Fitting a minibinder to dihydrofolate reductase

The site on dihydrofolate reductase 1 from Haloarcula marismortui posed a mixed chemical problem: a largely nonpolar cleft bordered by charged side chains and loops with exposed backbone. A binder had to cover the greasy surface while replacing the hydrogen bonds that polar groups would otherwise make with water. All structures and outcomes here were computed predictions, untested by experiment.

Target sequence: MTMIPDTELVLVVAADENNVIGLDGGVPWHYPEDVRQYKNRIAGHPIILGRRTFESMKPIPDCYTVVLTSDDRRSADSETVEYATTPQIAVEAAARAGASGAFAGDSAGADSSPPVTYVIGGEAVYDLFLPFAGRVFLSRIHEHNEGDRYFPDLGAEWTELSREPHDGFDVIEYEQASPRPLDDL

Starting binder: MSREELIKEAKERLKKIWEDIKEYGENLDEEDEKEAEEFIDEFIEYLEKKGLDPDDPEQKKLFEKLTRKAIYKLQKMFGFHYPPAA

The 86-residue binder met the target with its first and third helices and a C-terminal tail. Each mutant was made from, and compared with, the best design so far, called the template. Changed residues always belong to the binder, and the partners they touch to the target.

Mutant 1 was Y82S+P84G. In the tail, Y82 had touched target A14, V27 and V35 and hydrogen-bonded to W29 and D34, while P84 lay against I21. Benchmarked against the starting design, it ranked higher for predicted binding and became the template. S82 touched only V27, but G84 made a backbone hydrogen bond with target I120. Glycine's flexibility may have let the tail settle, and unlike proline it has an amide hydrogen to donate.

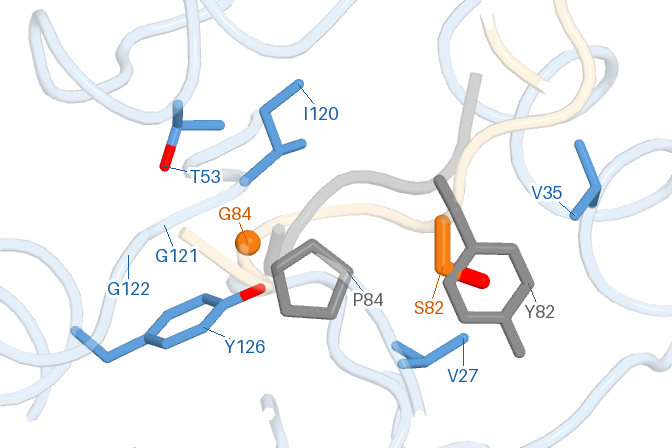
Y82S+P84G near target V27 and I120, with old side chains gray, new ones orange and target residues blue. Dashes in these pictures mark polar contacts in a single prediction; the discussion ignores those that don't recur across predictions.

Mutant 2 was P54L+H81D+P83Y+G84P. P54 had no steady contact, H81 bonded to target Y38 and K58 and touched M57, P83 touched Y38, and G84 bonded to I120. The modeled complex suggested looser binding. Y83 reached target V12, V13 and A14, but D81 and P84 lost their predecessors' hydrogen bonds, which perhaps outweighed the added packing.

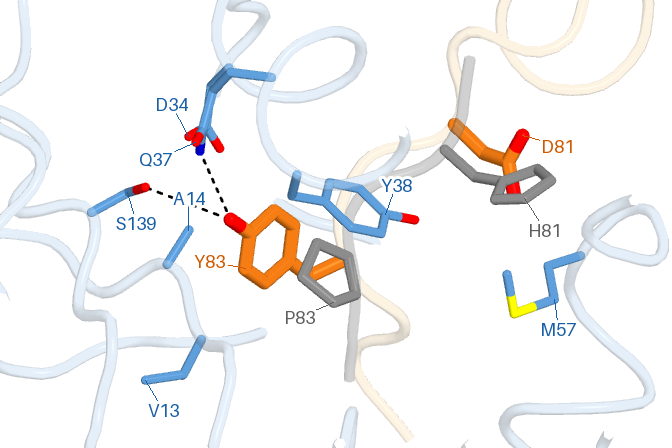
P83Y+H81D near target A14, D34, Y38 and M57.

Mutant 3, R68N+H81Y+P83V+A86D, again changed H81 and P83, along with R68, which touched target L23 and formed a salt bridge with D24, and A86, which touched R52. Predicted binding worsened. V83 packed more widely and Y81 kept the hydrogen bonds, but N68 lost steady contact. Losing the salt bridge was a plausible cause.

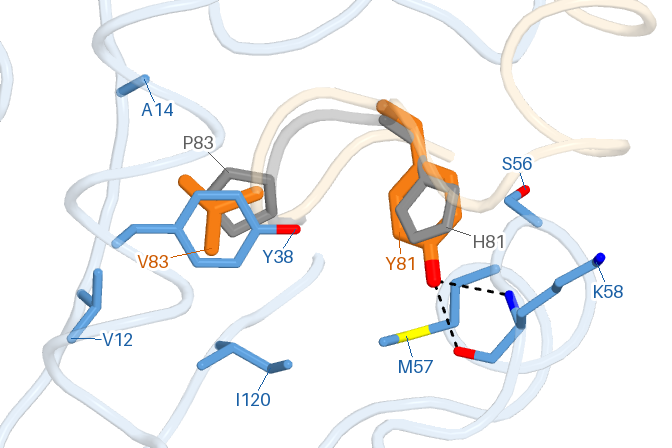
H81Y+P83V near target V12, Y38, M57 and I120.

Mutant 4 was I17F+K76N+H81I+A86T. I17 had rested on target H30, K76 on the E55 to M57 stretch, H81 on M57 and K58, and A86 on R52. Of the two designs, the template was by far the better predicted binder. The mutant could not be placed reliably, so contacts offered no explanation.

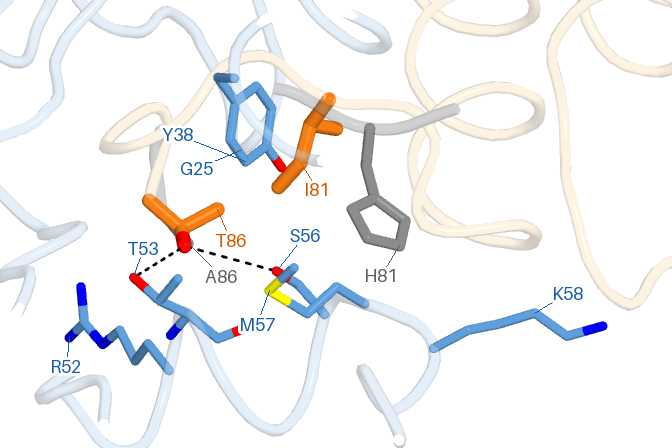
A86T+H81I with target Y38, R52, M57 and K58.

Mutant 5 was Y72N+F80M. Y72 had lain along the target loop from L23 to V27, and F80 against P32 and V35. Engagement was predicted to fade. M80 kept both partners, but N72 covered less of the loop, and binder H81 lost its M57 packing and K58 bond. These losses may have acted together.

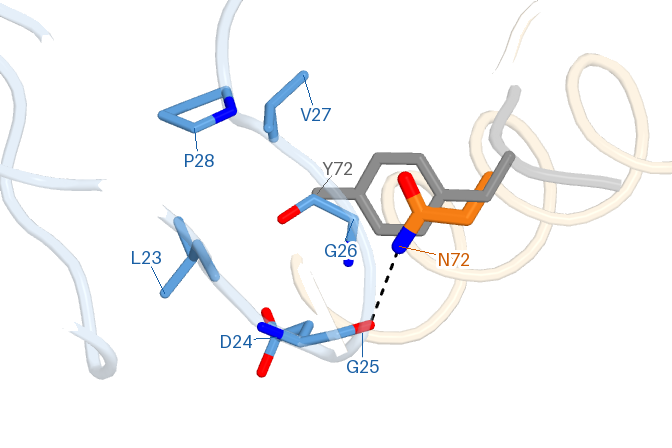
Y72N beside target L23 to P28.

Mutant 6, F80M+H81T+S82Y+A86V, changed tail residues that touched target P32, M57, V27 and R52, respectively. It ranked about level with the template for predicted binding, and the template was kept, as in every tie. Y82 bonded to target D34, Q37 and S139, while T81 retained only the Y38 bond, so gains and losses may have cancelled.

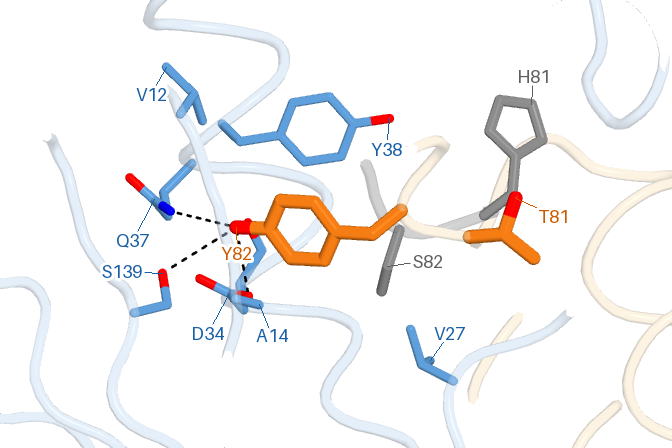
S82Y+H81T near target D34, Q37, Y38 and S139.

Mutant 7 was K65R+A86V, at positions touching target D24 and R52. The model suggested essentially unchanged binding. R65 formed a salt bridge with D24, and V86 a backbone bond with target E123. Such bonds may barely repay the cost of displacing water.

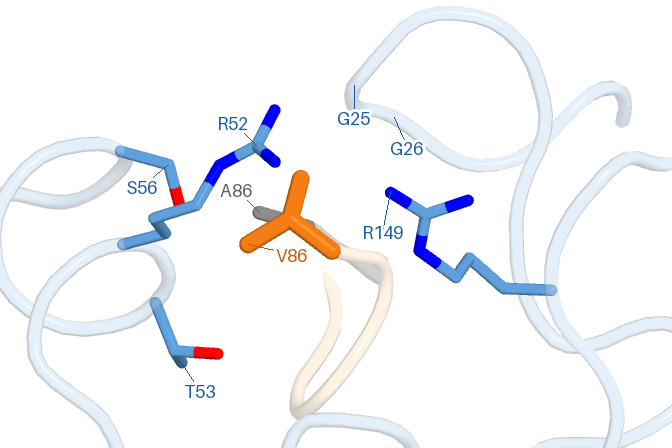
A86V near target G25, R52 and T53.

Mutant 8, K65R+Y72N+H81T+S82A, changed residues lying against target D24, the L23 to V27 loop, M57 and V27, respectively. The predicted verdict on binding was steady. R65 and N72 only grazed the target, and binder R68 exchanged its salt bridge for packing on target P28. That bridge was apparently dispensable here.

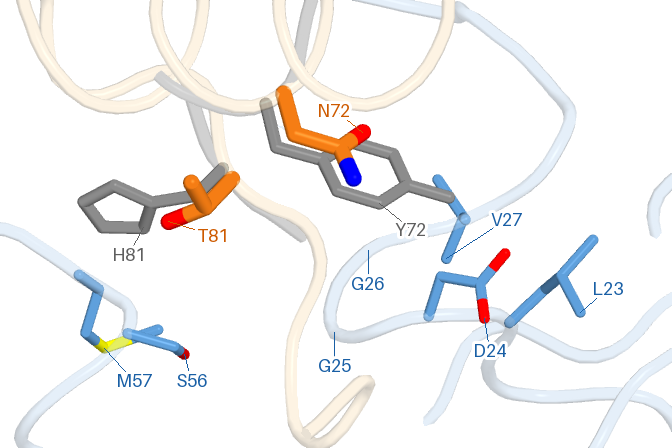
Y72N+H81T near target L23 to V27, S56 and M57.

Mutant 9 was Y24D+H81I. Binder Y24 had covered target P32, E33 and R36, while H81 linked Y38 with M57 and K58. The better predicted binder of the pair was the template. The new aspartate paired with R36 but lost E33, and I81 kept only the Y38 bond. Reduced packing at both sites probably contributed.

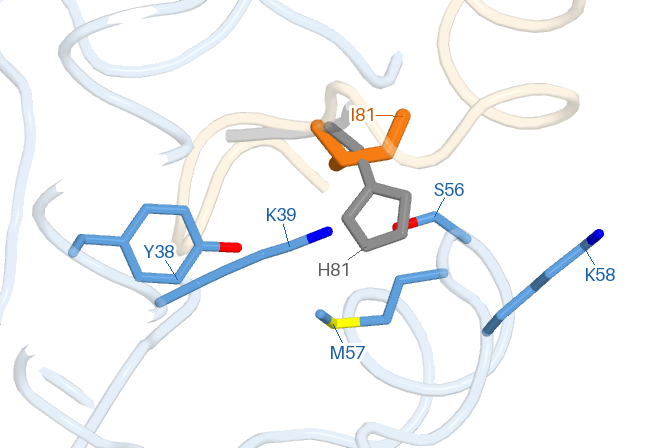
H81I near target Y38, M57 and K58.

Mutant 10 was Y46F+K50L+Q75E. Only Q75 had a steady contact, a hydrogen bond to target H30. Engagement was expected to hold steady. E75 preserved that bond and the other positions stayed out of contact, which fitted the result.

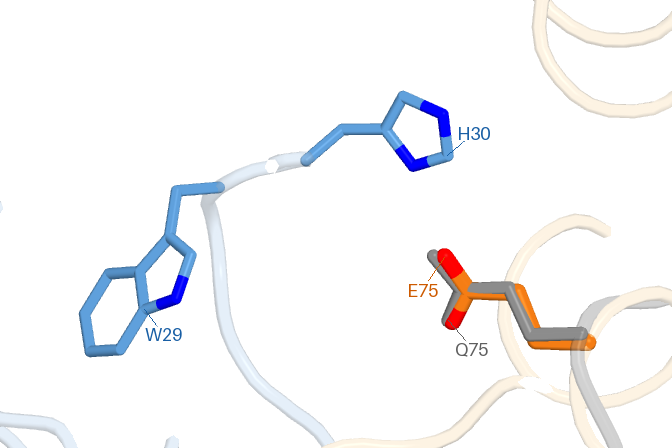
Q75E beside target W29 and H30.

Mutant 11 was D20E+E26Q+H81Q+P83W. D20 had touched target H30 and P32, binder E26 had brushed R36, and H81 and P83 had both met Y38. Against the template, it ranked lower for predicted binding. W83 reached target M57, I60 and I120, but binder G84 lost its I120 bond, suggesting that the bulky ring displaced the tail.

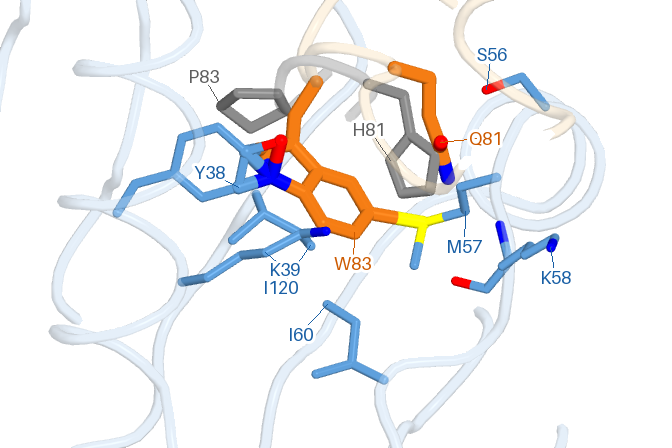
P83W+H81Q near target Y38, M57, I60 and I120.

Mutant 12 was D20L+Y72T+G84M+A86D. The first three residues had hydrogen-bonded to target H30, L23 and I120, respectively, and A86 had touched R52. Modeling suggested far looser binding. No dependable arrangement emerged, leaving the cause uncertain, though several anchors may have been disturbed at once.

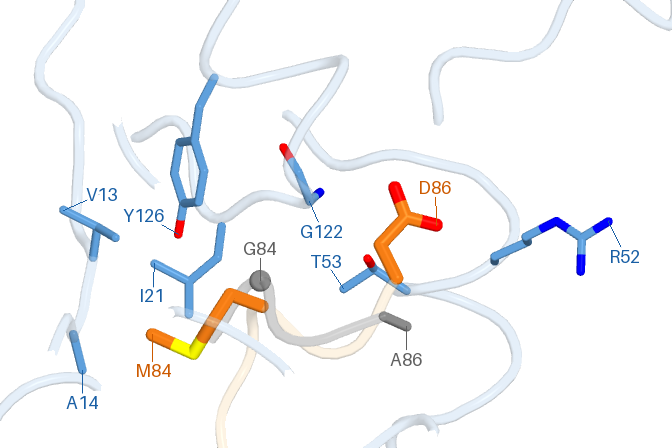
G84M+A86D with target A14, I21, R52 and G122.

Mutant 13 was Y72N+Q75E+H81Q. Y72 had bonded to the backbone of target L23, Q75 to H30, and H81 to Y38 and K58. Predicted binding improved, and this became the template. N72 bonded to the V27 backbone, E75 added packing on H30, and Q81 kept histidine's bonds while adding the S56 backbone. Amide side chains suit exposed peptide groups, but each change had appeared earlier without a gain, so the benefit probably depended on context.

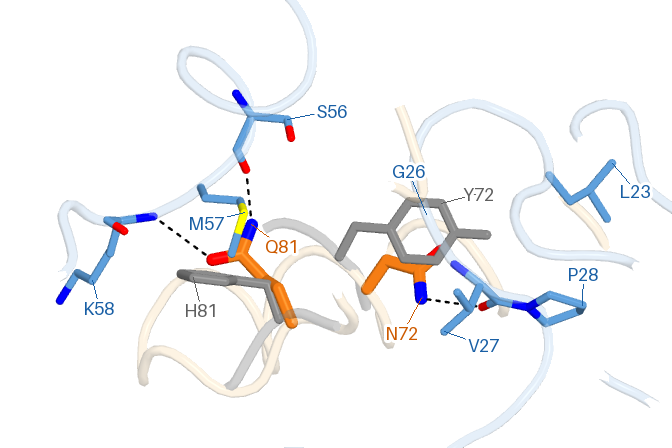
H81Q+Y72N near target G26, V27, S56 and K58.

Mutant 14 was R3L+I17V. R3 had no steady partner, and I17 touched target H30. Neither mutant nor template was clearly the better predicted binder. V17 still reached H30, so the smaller branched side chain apparently sufficed.

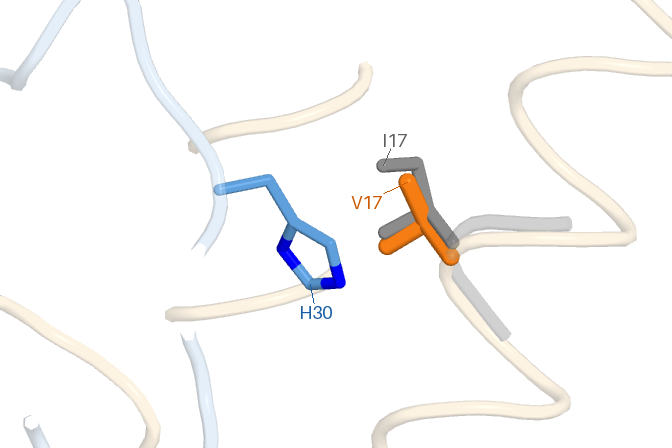
I17V beside target H30.

Mutant 15 was N72Y+E75L+F80L. N72 had bonded to target V27 and E75 to H30, while F80 covered P32 and V35. Computed engagement weakened. Y72 regained its old loop contacts, but L75 scarcely reached H30 and L80 only brushed V35. The leucines likely gave up useful hydrogen bonding and packing.

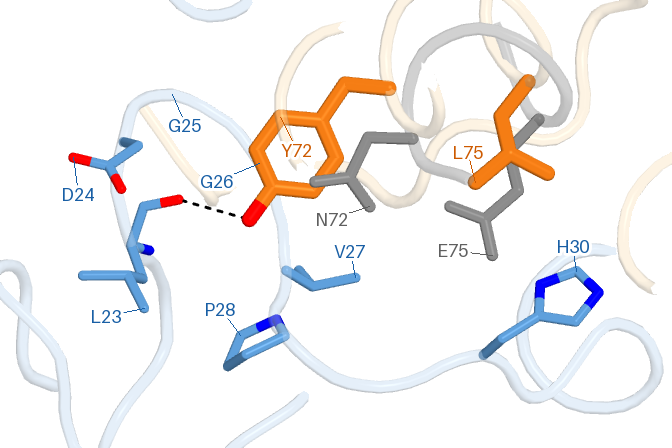
N72Y+E75L near target L23 to P28 and H30.

Mutant 16 was E9Q+I17V. E9 lacked a steady contact, while I17 leaned on target H30. It ranked about equally with the template for predicted binding. Valine again kept that contact, supporting the earlier reading.

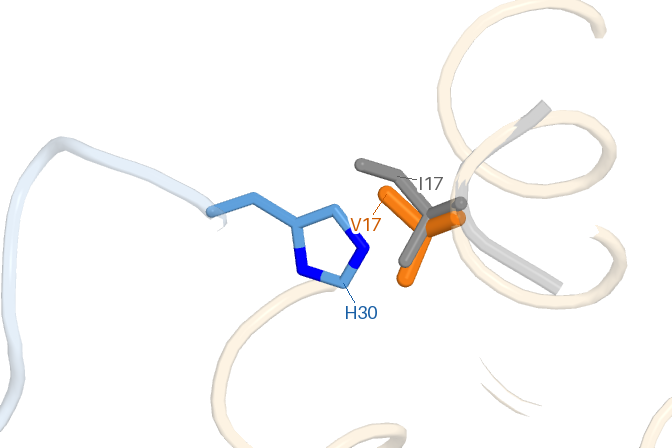
I17V next to target H30.

Mutant 17 was K65R+F80M. K65 had only grazed target D24, and F80 sat on P32 and V35. The modeled complex suggested little change in binding. R65 paired with D24 and M80 kept the packing, but binder Q81 lost its bonds to target S56 and K58, possibly offsetting the new bridge.

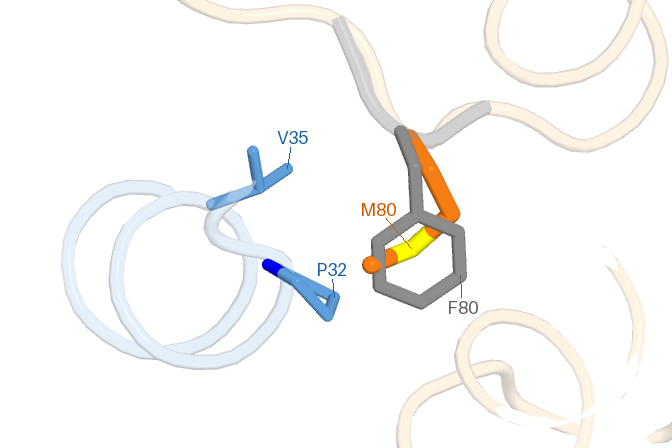
F80M beside target P32 and V35.

Mutant 18 was R3L+P54L+L62E+K69L. K69 had faintly touched target D24, and the others had no steady partner. Predicted binding improved slightly, and the changes were kept. L69 still only skimmed D24, so the contacts did not explain the gain.

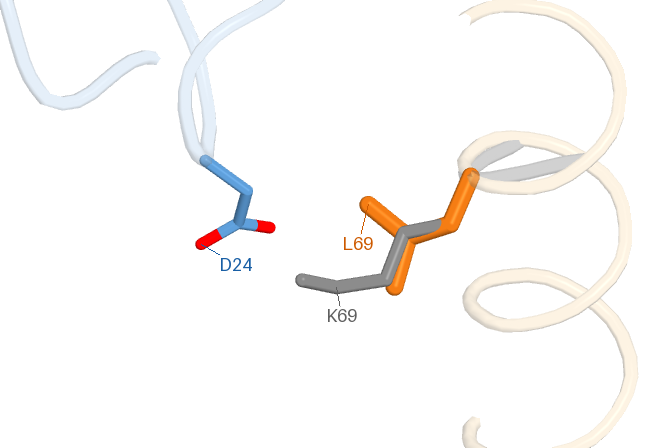
K69L near target D24.

Mutant 18 was the best design overall, with far better predicted binding than the start and a confidently modeled interface. It carried R3L+P54L+L62E+K69L+Y72N+Q75E+H81Q+Y82S+P84G.

Final binder: MSLEELIKEAKERLKKIWEDIKEYGENLDEEDEKEAEEFIDEFIEYLEKKGLDLDDPEQKKEFEKLTRLAINKLEKMFGFQSPGAA

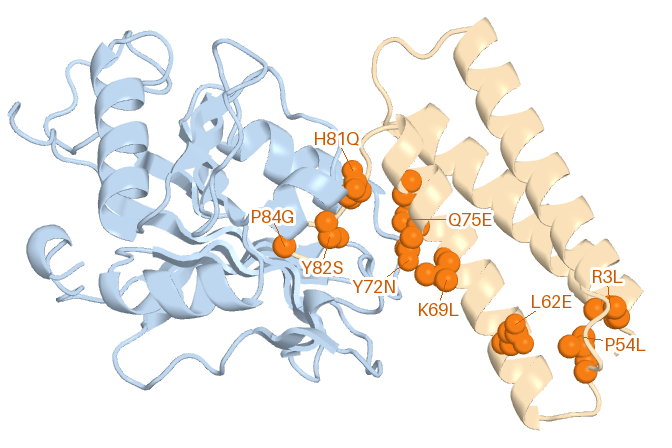
The final complex, with the target pale blue, the binder pale orange and side chains differing from the start as orange spheres.

For this target, the predictions favored a compact binder tail in the cleft: S82 against target V27, P83 against V12, V13, Y38 and I120, and G84 bonding to the I120 backbone. Around it they favored polar side chains, with the amides of N72 and Q81 meeting target loop backbone, D20 and E75 bonding to target H30, and R68 pairing with target D24. Packing came from isoleucine or valine at binder position 17, tyrosine at 24, and phenylalanine or methionine at 80.

The predictions disfavored combinations that enlarged position 83, replaced G84, put aspartate or isoleucine at 81, or put leucine at 75 and 80. Because every mutant combined changes, these preferences remained inferences, and added contacts alone were a poor guide to predicted binding.